Redesigning a nanobody against an EfeO-type cupredoxin-like domain

The target is an EfeO-type cupredoxin-like domain-containing protein from Gammaproteobacteria.

Target sequence: MRKFLLPAVAVAVLAGLWWWLKPVSGAPTEPQTRHYRLSFVDGQYQGPETLTAYQGDTVQFDVFSDQDDAMHVHGYEKHLVLPSGATAVLRFTAENSGRFMLELHGSDLQFGALEVYPRR

Starting nanobody, numbered sequentially along the chain: QVQLQESGGGLVQPGGSLRLSCAASGFTISDVLMSWVRQAPGEGREWVSSIESDDGETYYDDSVKGRFTIARDNVKNTLYLLMDSLKSDDTAVYYCTTYFYDSGTGKLDLVWGQGTQVTVSS

The two are predicted to dock like this:
């Protein structure tokens, strides 16, 4: 009567381990354009804290601020002036992998990071 | 009074060249980061190029690398954008811009010119 309980538990454990250990999908093989919308309203950031891309992707930030400000992408040394009430656009190729801090200068706010993963 | 005034825009054919100028007054352009930004109809204001204060390191949007050159003349206090191999996608109003940050007040002041139109069409 108990001969099937032990095999069933073993199968469940192995299936769980397989699911846990199965390889995740790798990076896309072709560069893509990554489009991010960032918003700063009433001193509040509305957007992801971590923005992800793969090396070789084009990154585009569409940035709105209700106050005059400037955004800095550390490491890539990109600076985007943010006129109050208008959308500003920054576009570049993410050639270097790593984690790059995103900052608003006028607010002295480190609001997030760009993570660029190596491409297989 | 801090001011920026762009000039040098115009109508050119594809493959043509233009030199944009941005006369600055009320501050020294080598003391701040200076940028060129462009805006096509119905689009946001797109960063094109910057030149750092002090060391003058230059940065470009990938779509203009090798075609555009940002430069400054500290004697004339004037920023330039030398544009070669112009494409229809370069059609826009071009602005020079900078910002000042006062750490004492936490205030950031943007300065924009009025812009100069560049039109690339056959």
């Amino acid at each position: 009567m108990r001969k099937f309980l032990l095999p069933a538990v073993a199968v469940a454990v192995l299936a769980g381990l397989w699911w846990w250990l199965k390889p995740v999908s790798g990076a896309p093989t072709e560069p893509q354009t990554r489009h991010y919308r960032l918003s700063f309203v009433d001193g509040q950031y509305q957007g992801p804290e971590t923005l992800t891309a793969y090396q070789g992707d084009t990154v585009q930030f569409d940035v709105f601020s209700d106050q005059d400000d400037a955004m800095h992408v550390h490491g890539y040394e990109k600076h985007l002036v943010l006129p109050s009430g208008a959308t500003a656009v920054l576009r570049f190729t993410a050639e270097n992998s790593g984690r790059f801090m995103l900052e608003l200068h006028g607010s002295d706010l480190q609001f997030g990071a760009l993570e660029v993963y190596p491409r297989r | 009074q801090v001011q920026l005034q762009e000039s040098g825009g115009g109508l050119v054919q594809p493959g043509g060249s233009l030199r944009l100028s941005c006369a600055a007054s009320g501050f020294t352009i080598s003391d701040v980061l200076m940028s060129w930004v462009r805006q096509a109809p119905g689009e946001g204001r797109e960063w094109v190029s910057s030149i750092e204060s002090d060391d003058g390191e230059t940065y470009y949007d990938d779509s203009v690398k090798g075609r555009f050159t940002i430069a400054r003349d500290n004697v004339k206090n004037t920023l330039y954008l030398l544009m070669d191999s112009l494409k229809s996608d370069d059609t826009a109003v071009y602005y020079c811009t900078t910002y000042f940050y006062d750490s004492g007040t936490g205030k950031l002041d943007l300065v924009w010119g009025q812009g100069t139109q560049v039109t690339v069409s056959s």

All structures here are computed, so every effect on binding is a prediction rather than a measurement.

What does Y101D do in the nanobody's CDR3 loop?

Result: The predicted effect is strongly negative. Tyr101 rests against target Gly106 in the parent sequence, while the aspartate design has no reliable modeled binding position. A short, charged side chain probably replaces the aromatic surface poorly. Tyr101 stays.

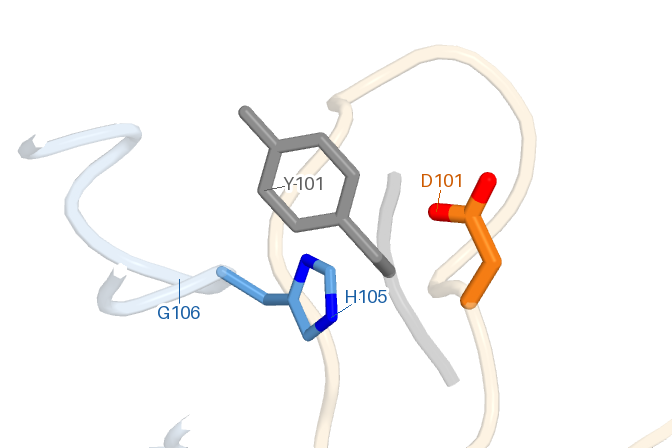
Y101D overlaid on the parent pose near target His105 and Gly106, with the old side chain gray, the new one orange and target residues blue. The close-ups each come from a single predicted structure, whose polar contacts are dashed; the text counts only contacts that most of the models share.

How does L110Q, further along CDR3, fare?

Result: It is predicted to be very damaging. Leu110 lies against target Asp68, Val81 and Pro83, and with glutamine the nanobody cannot be placed with confidence. Valine and proline offer a nonpolar patch that likely suits leucine better than a polar amide. The change is dropped.

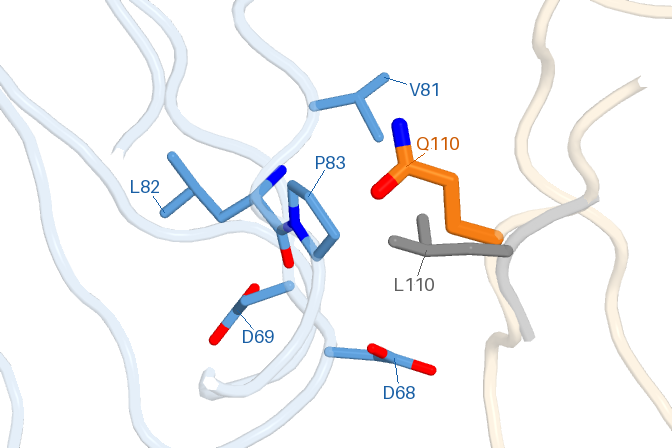
L110Q overlaid on the parent pose, with target Asp68, Val81 and Pro83.

What follows from L108H in the same loop?

Result: A large negative effect is predicted. Leu108 nestles among target Asp68, Asp69, His105 and Gly106, but histidine leaves no dependable complex to inspect. Its rigid, polar ring may fit this spot poorly. The parent sequence stands.

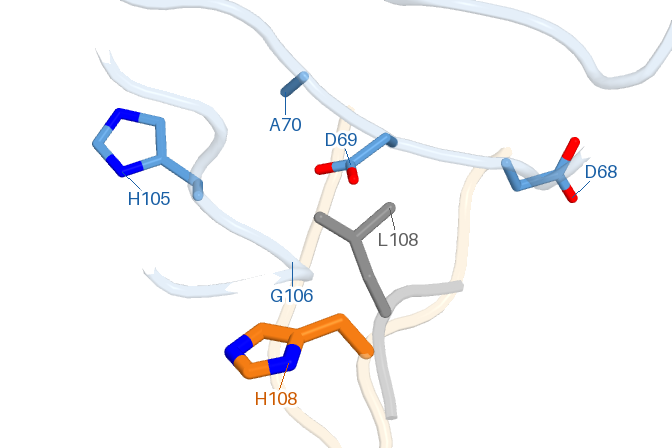
L108H overlaid on the parent pose, among target Asp68, Asp69, Ala70, His105 and Gly106.

What happens when G106Q adds a side chain to the nanobody's CDR3?

Result: The change is predicted to be tolerated, with no clear gain. The nanobody's Gly106 only grazes the target's Gly106, and glutamine merely brushes that residue and target Asp108. The position seems too peripheral to matter much, and glycine stays.

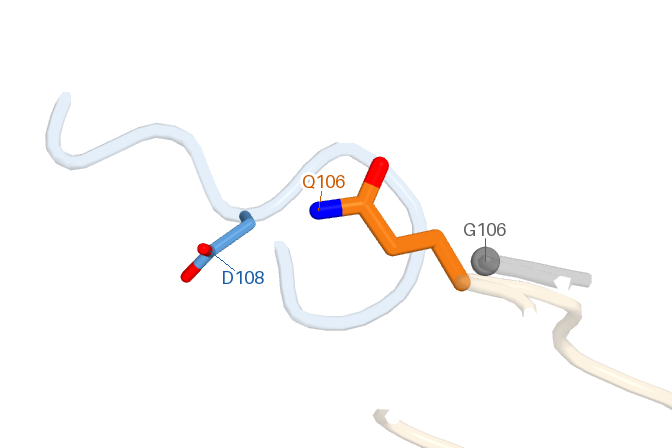
The nanobody's G106Q beside target Asp108.

How does the design with L108S in CDR3 compare?

Result: Serine is predicted to be highly damaging. Where Leu108 touches target Asp68, Asp69, His105 and Gly106, the new design yields no trustworthy arrangement. Both a polar ring and a small hydroxyl side chain fare badly, suggesting a need for nonpolar bulk. Leucine remains.

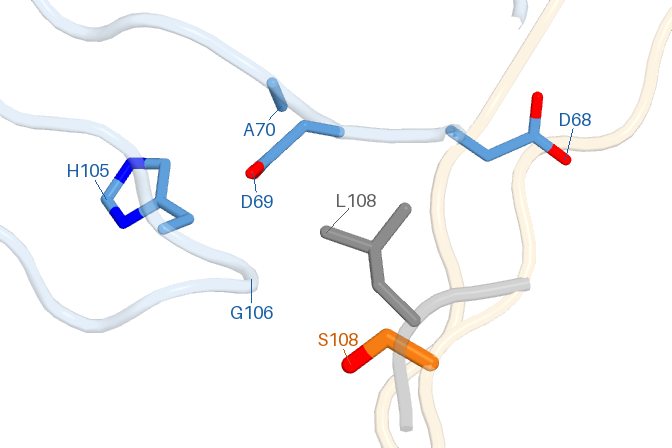
L108S overlaid on the parent pose, with target Asp68, Asp69, Ala70, His105 and Gly106.

What does S50Q do in CDR2?

Result: The predicted effect is positive. Ser50 makes no lasting contact, whereas Gln50 lies against target His79 and hydrogen-bonds to the backbone of target Glu77 and His79. The nanobody's Trp47 also gains a hydrogen bond to the His79 backbone. Glutamine's longer reach apparently brings a polar group to a strand that serine cannot engage. This becomes the parent sequence.

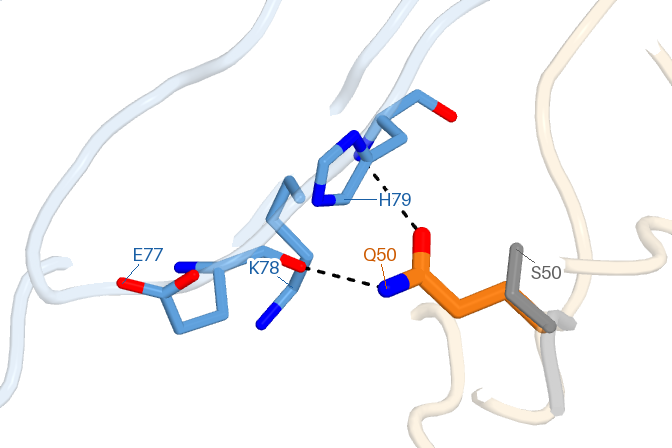
S50Q next to target Glu77, Lys78 and His79.

What comes of shortening an acidic CDR2 side chain with E57D?

Result: This is predicted to be damaging. Glu57 has no stable partner, while Asp57 forms a salt bridge with target Lys78 and the nanobody shifts. Its Leu33 gains contact with target Val81, its Val37 meets target Pro83, and its Arg45 pairs with target Asp68. However, Arg45 loses its backbone hydrogen bonds to target Thr87 and Val89, and nanobody Trp47 leaves target Lys78. These losses may outweigh the gains. The design is set aside.

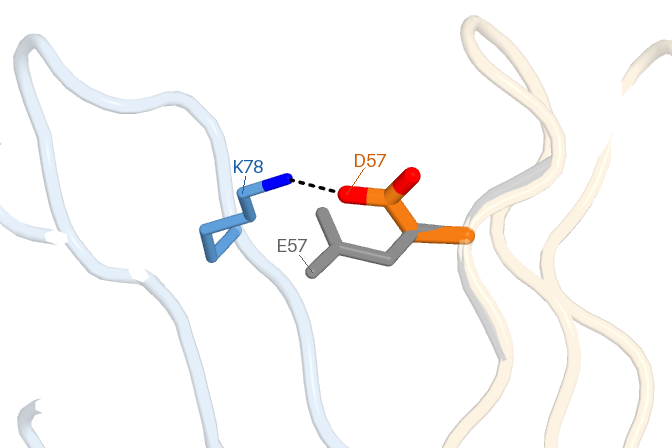
E57D near target Lys78, with the earlier nanobody overlaid on the new pose.

How does E57D/T97I, which changes both CDR2 and CDR3, turn out?

Result: The pair is predicted to be advantageous. Asp57 again pairs with target Lys78, and the nanobody shifts, giving up the same Arg45 and Trp47 contacts. Thr97 touches only target Val81, but Ile97 reaches Pro83 too. Nanobody Leu33 gains target Leu80 and Val81, and nanobody Val37 meets Pro83.

Since E57D alone is unfavorable, isoleucine makes the difference in this background, plausibly by covering the nonpolar patch more fully. T97I is not tested alone. Both changes join Gln50 in the parent sequence.

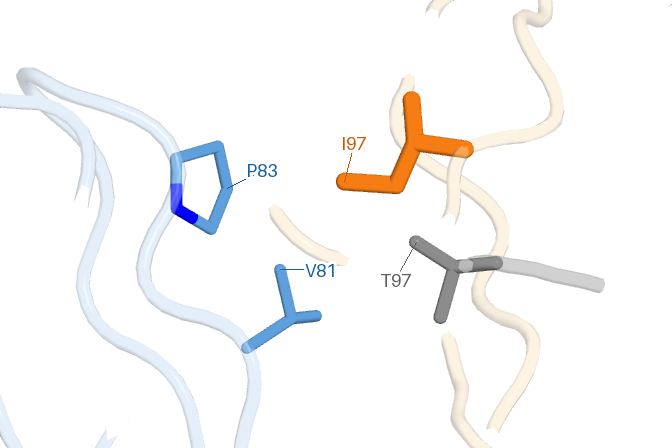
T97I with target Val81 and Pro83.

What is the effect of Q50S/Y99I, in CDR2 and CDR3?

Result: The prediction is sharply negative. In the parent sequence, Gln50 hydrogen-bonds to the backbone of target His79 and Val81 and touches Leu80, while Tyr99 covers target Ala70 and Val81. The new design has no convincing placement. Losing glutamine's reach, the aromatic ring or both could be responsible, and neither change is kept.

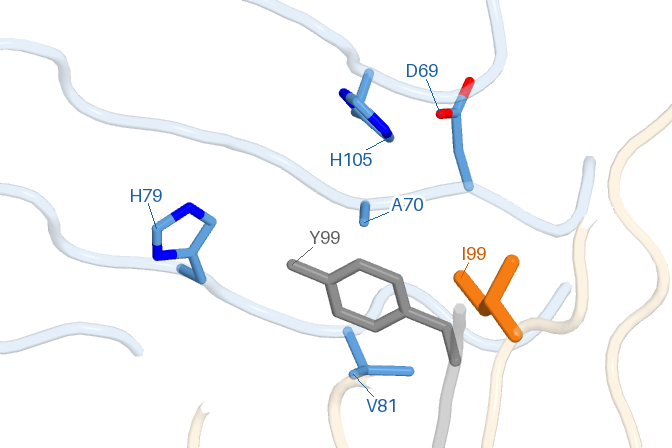
Y99I near target Asp69, Ala70, His79, Val81 and His105.

What does Y59Q do in CDR2?

Result: Glutamine is predicted to be advantageous. Like Tyr59, it sits against target Leu90 and Arg91, and it adds a hydrogen bond to the Arg91 backbone. Nanobody Glu52 gains packing and a hydrogen bond with target His79, and nanobody Asp62 forms a salt bridge with Arg91, though nanobody Leu33 loses target Leu80. The slimmer, flexible amide may let neighboring polar groups settle against the target. Gln59 enters the parent sequence.

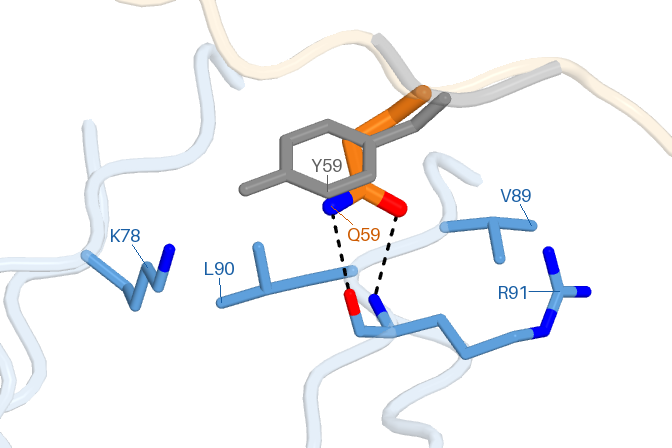
Y59Q with target Lys78, Val89, Leu90 and Arg91.

What happens when Y101F removes a hydroxyl from CDR3?

Result: The predicted effect is neutral. Both tyrosine and phenylalanine lean on target His105. Taken with the aspartate design, this suggests that the ring matters more than its hydroxyl. Tyr101 is retained.

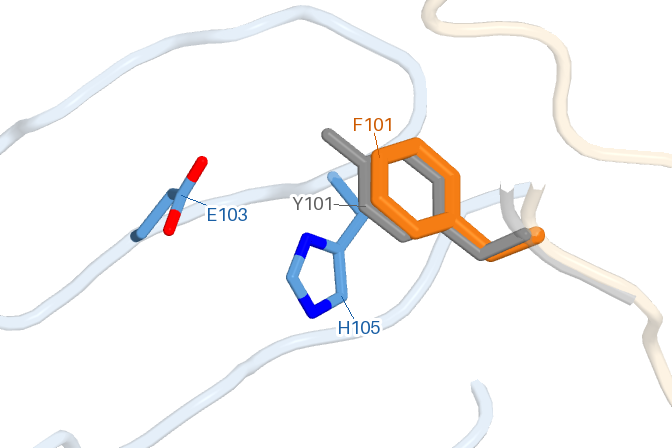
Y101F beside target Glu103 and His105.

How does D55Y in CDR2 fare?

Result: It is predicted to be tolerated, about level with the parent sequence. Asp55 forms a salt bridge with target Lys78, whereas Tyr55 finds no consistent contact. The bridge may be dispensable because nanobody Asp57 also pairs with that lysine. Asp55 stays.

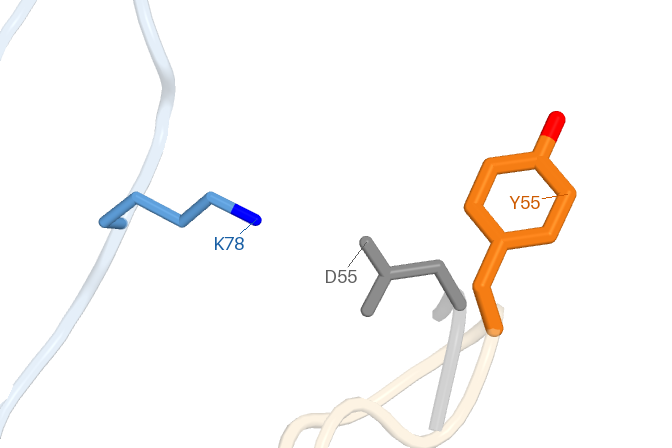
D55Y near target Lys78.

What does D57F/Q59Y do by putting two aromatic rings into CDR2?

Result: A strongly negative effect is predicted. Asp57's salt bridge with target Lys78 gives way to a glancing contact between Phe57 and target Arg91. Tyr59 still touches target Leu90 and Arg91 but lacks glutamine's backbone hydrogen bond, and nanobody Glu52 loses its hold on target His79. Undoing Y59Q probably contributes, but the share due to phenylalanine is not isolated. Both changes are discarded.

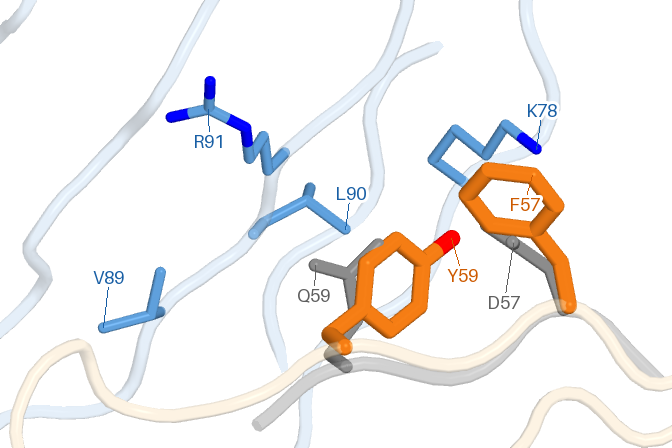
D57F/Q59Y with target Lys78, Val89, Leu90 and Arg91.

What follows from V32I in CDR1?

Result: Essentially no effect is predicted. Neither valine nor isoleucine stays in contact with the target, so the extra carbon presumably has nothing to add. The parent sequence keeps Val32.

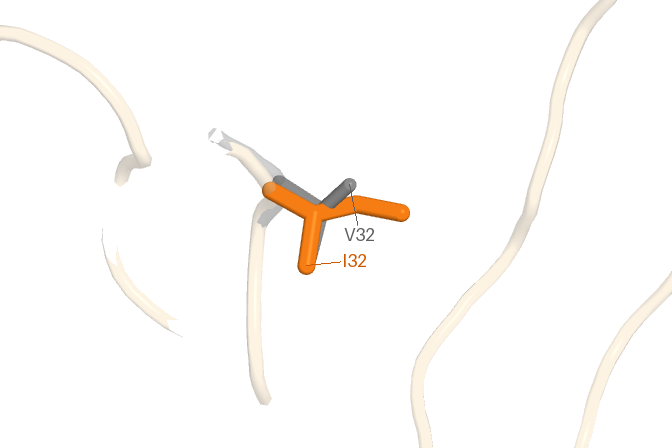
V32I, with no target residue near enough to draw.

How does D57S in CDR2 compare with the parent sequence?

Result: Serine is predicted to be tolerated, without a clear benefit. It only skims target Lys78, where Asp57 makes a salt bridge. Nanobody Asp55 may compensate, and losing this bridge alone is unlikely to explain the outcome of D57F/Q59Y. Asp57 is kept.

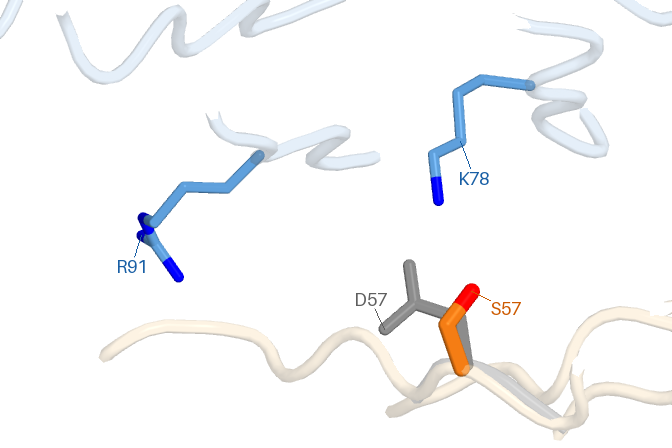
D57S near target Lys78 and Arg91.

The best design overall carries S50Q/E57D/Y59Q/T97I. It is predicted to be far better than the starting nanobody, and its interface is modeled with confidence.

Final sequence: QVQLQESGGGLVQPGGSLRLSCAASGFTISDVLMSWVRQAPGEGREWVSQIESDDGDTQYDDSVKGRFTIARDNVKNTLYLLMDSLKSDDTAVYYCITYFYDSGTGKLDLVWGQGTQVTVSS

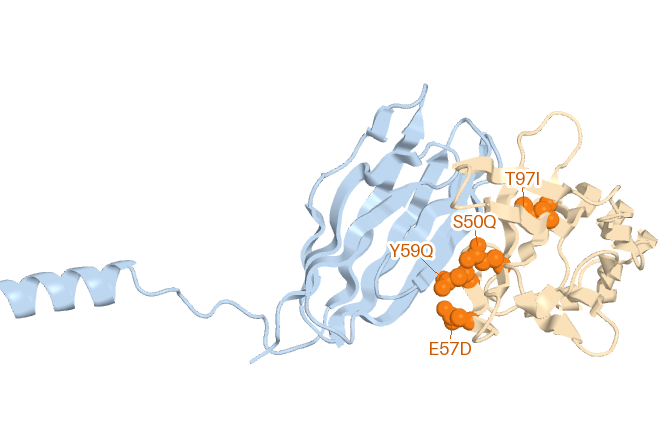
The whole final complex, with the target pale blue, the nanobody pale orange and the side chains changed by S50Q/E57D/Y59Q/T97I as orange spheres.

Against this target, the predictions favor nonpolar cover for target Val81 and Pro83, supplied by nanobody Ile97 and Leu110 with help from Leu33, Val37, Trp47 and Trp112. Near target His105, they favor leucine at nanobody position 108 and an aromatic ring at 101. Nanobody Tyr99 covers target Ala70 and Val81, though its own contribution is untested.

Along the target's strands, the predictions favor glutamines at nanobody positions 50 and 59, which reach the backbone at target His79, Val81 and Arg91. Nanobody Glu52 and Asp62 add polar contacts there. Either aspartate facing target Lys78 appears individually replaceable, and a new salt bridge is no guarantee of improvement. The changes to avoid are polar replacements for the nanobody's Leu108 and Leu110, aspartate at 101, and the pairs Q50S/Y99I and D57F/Q59Y.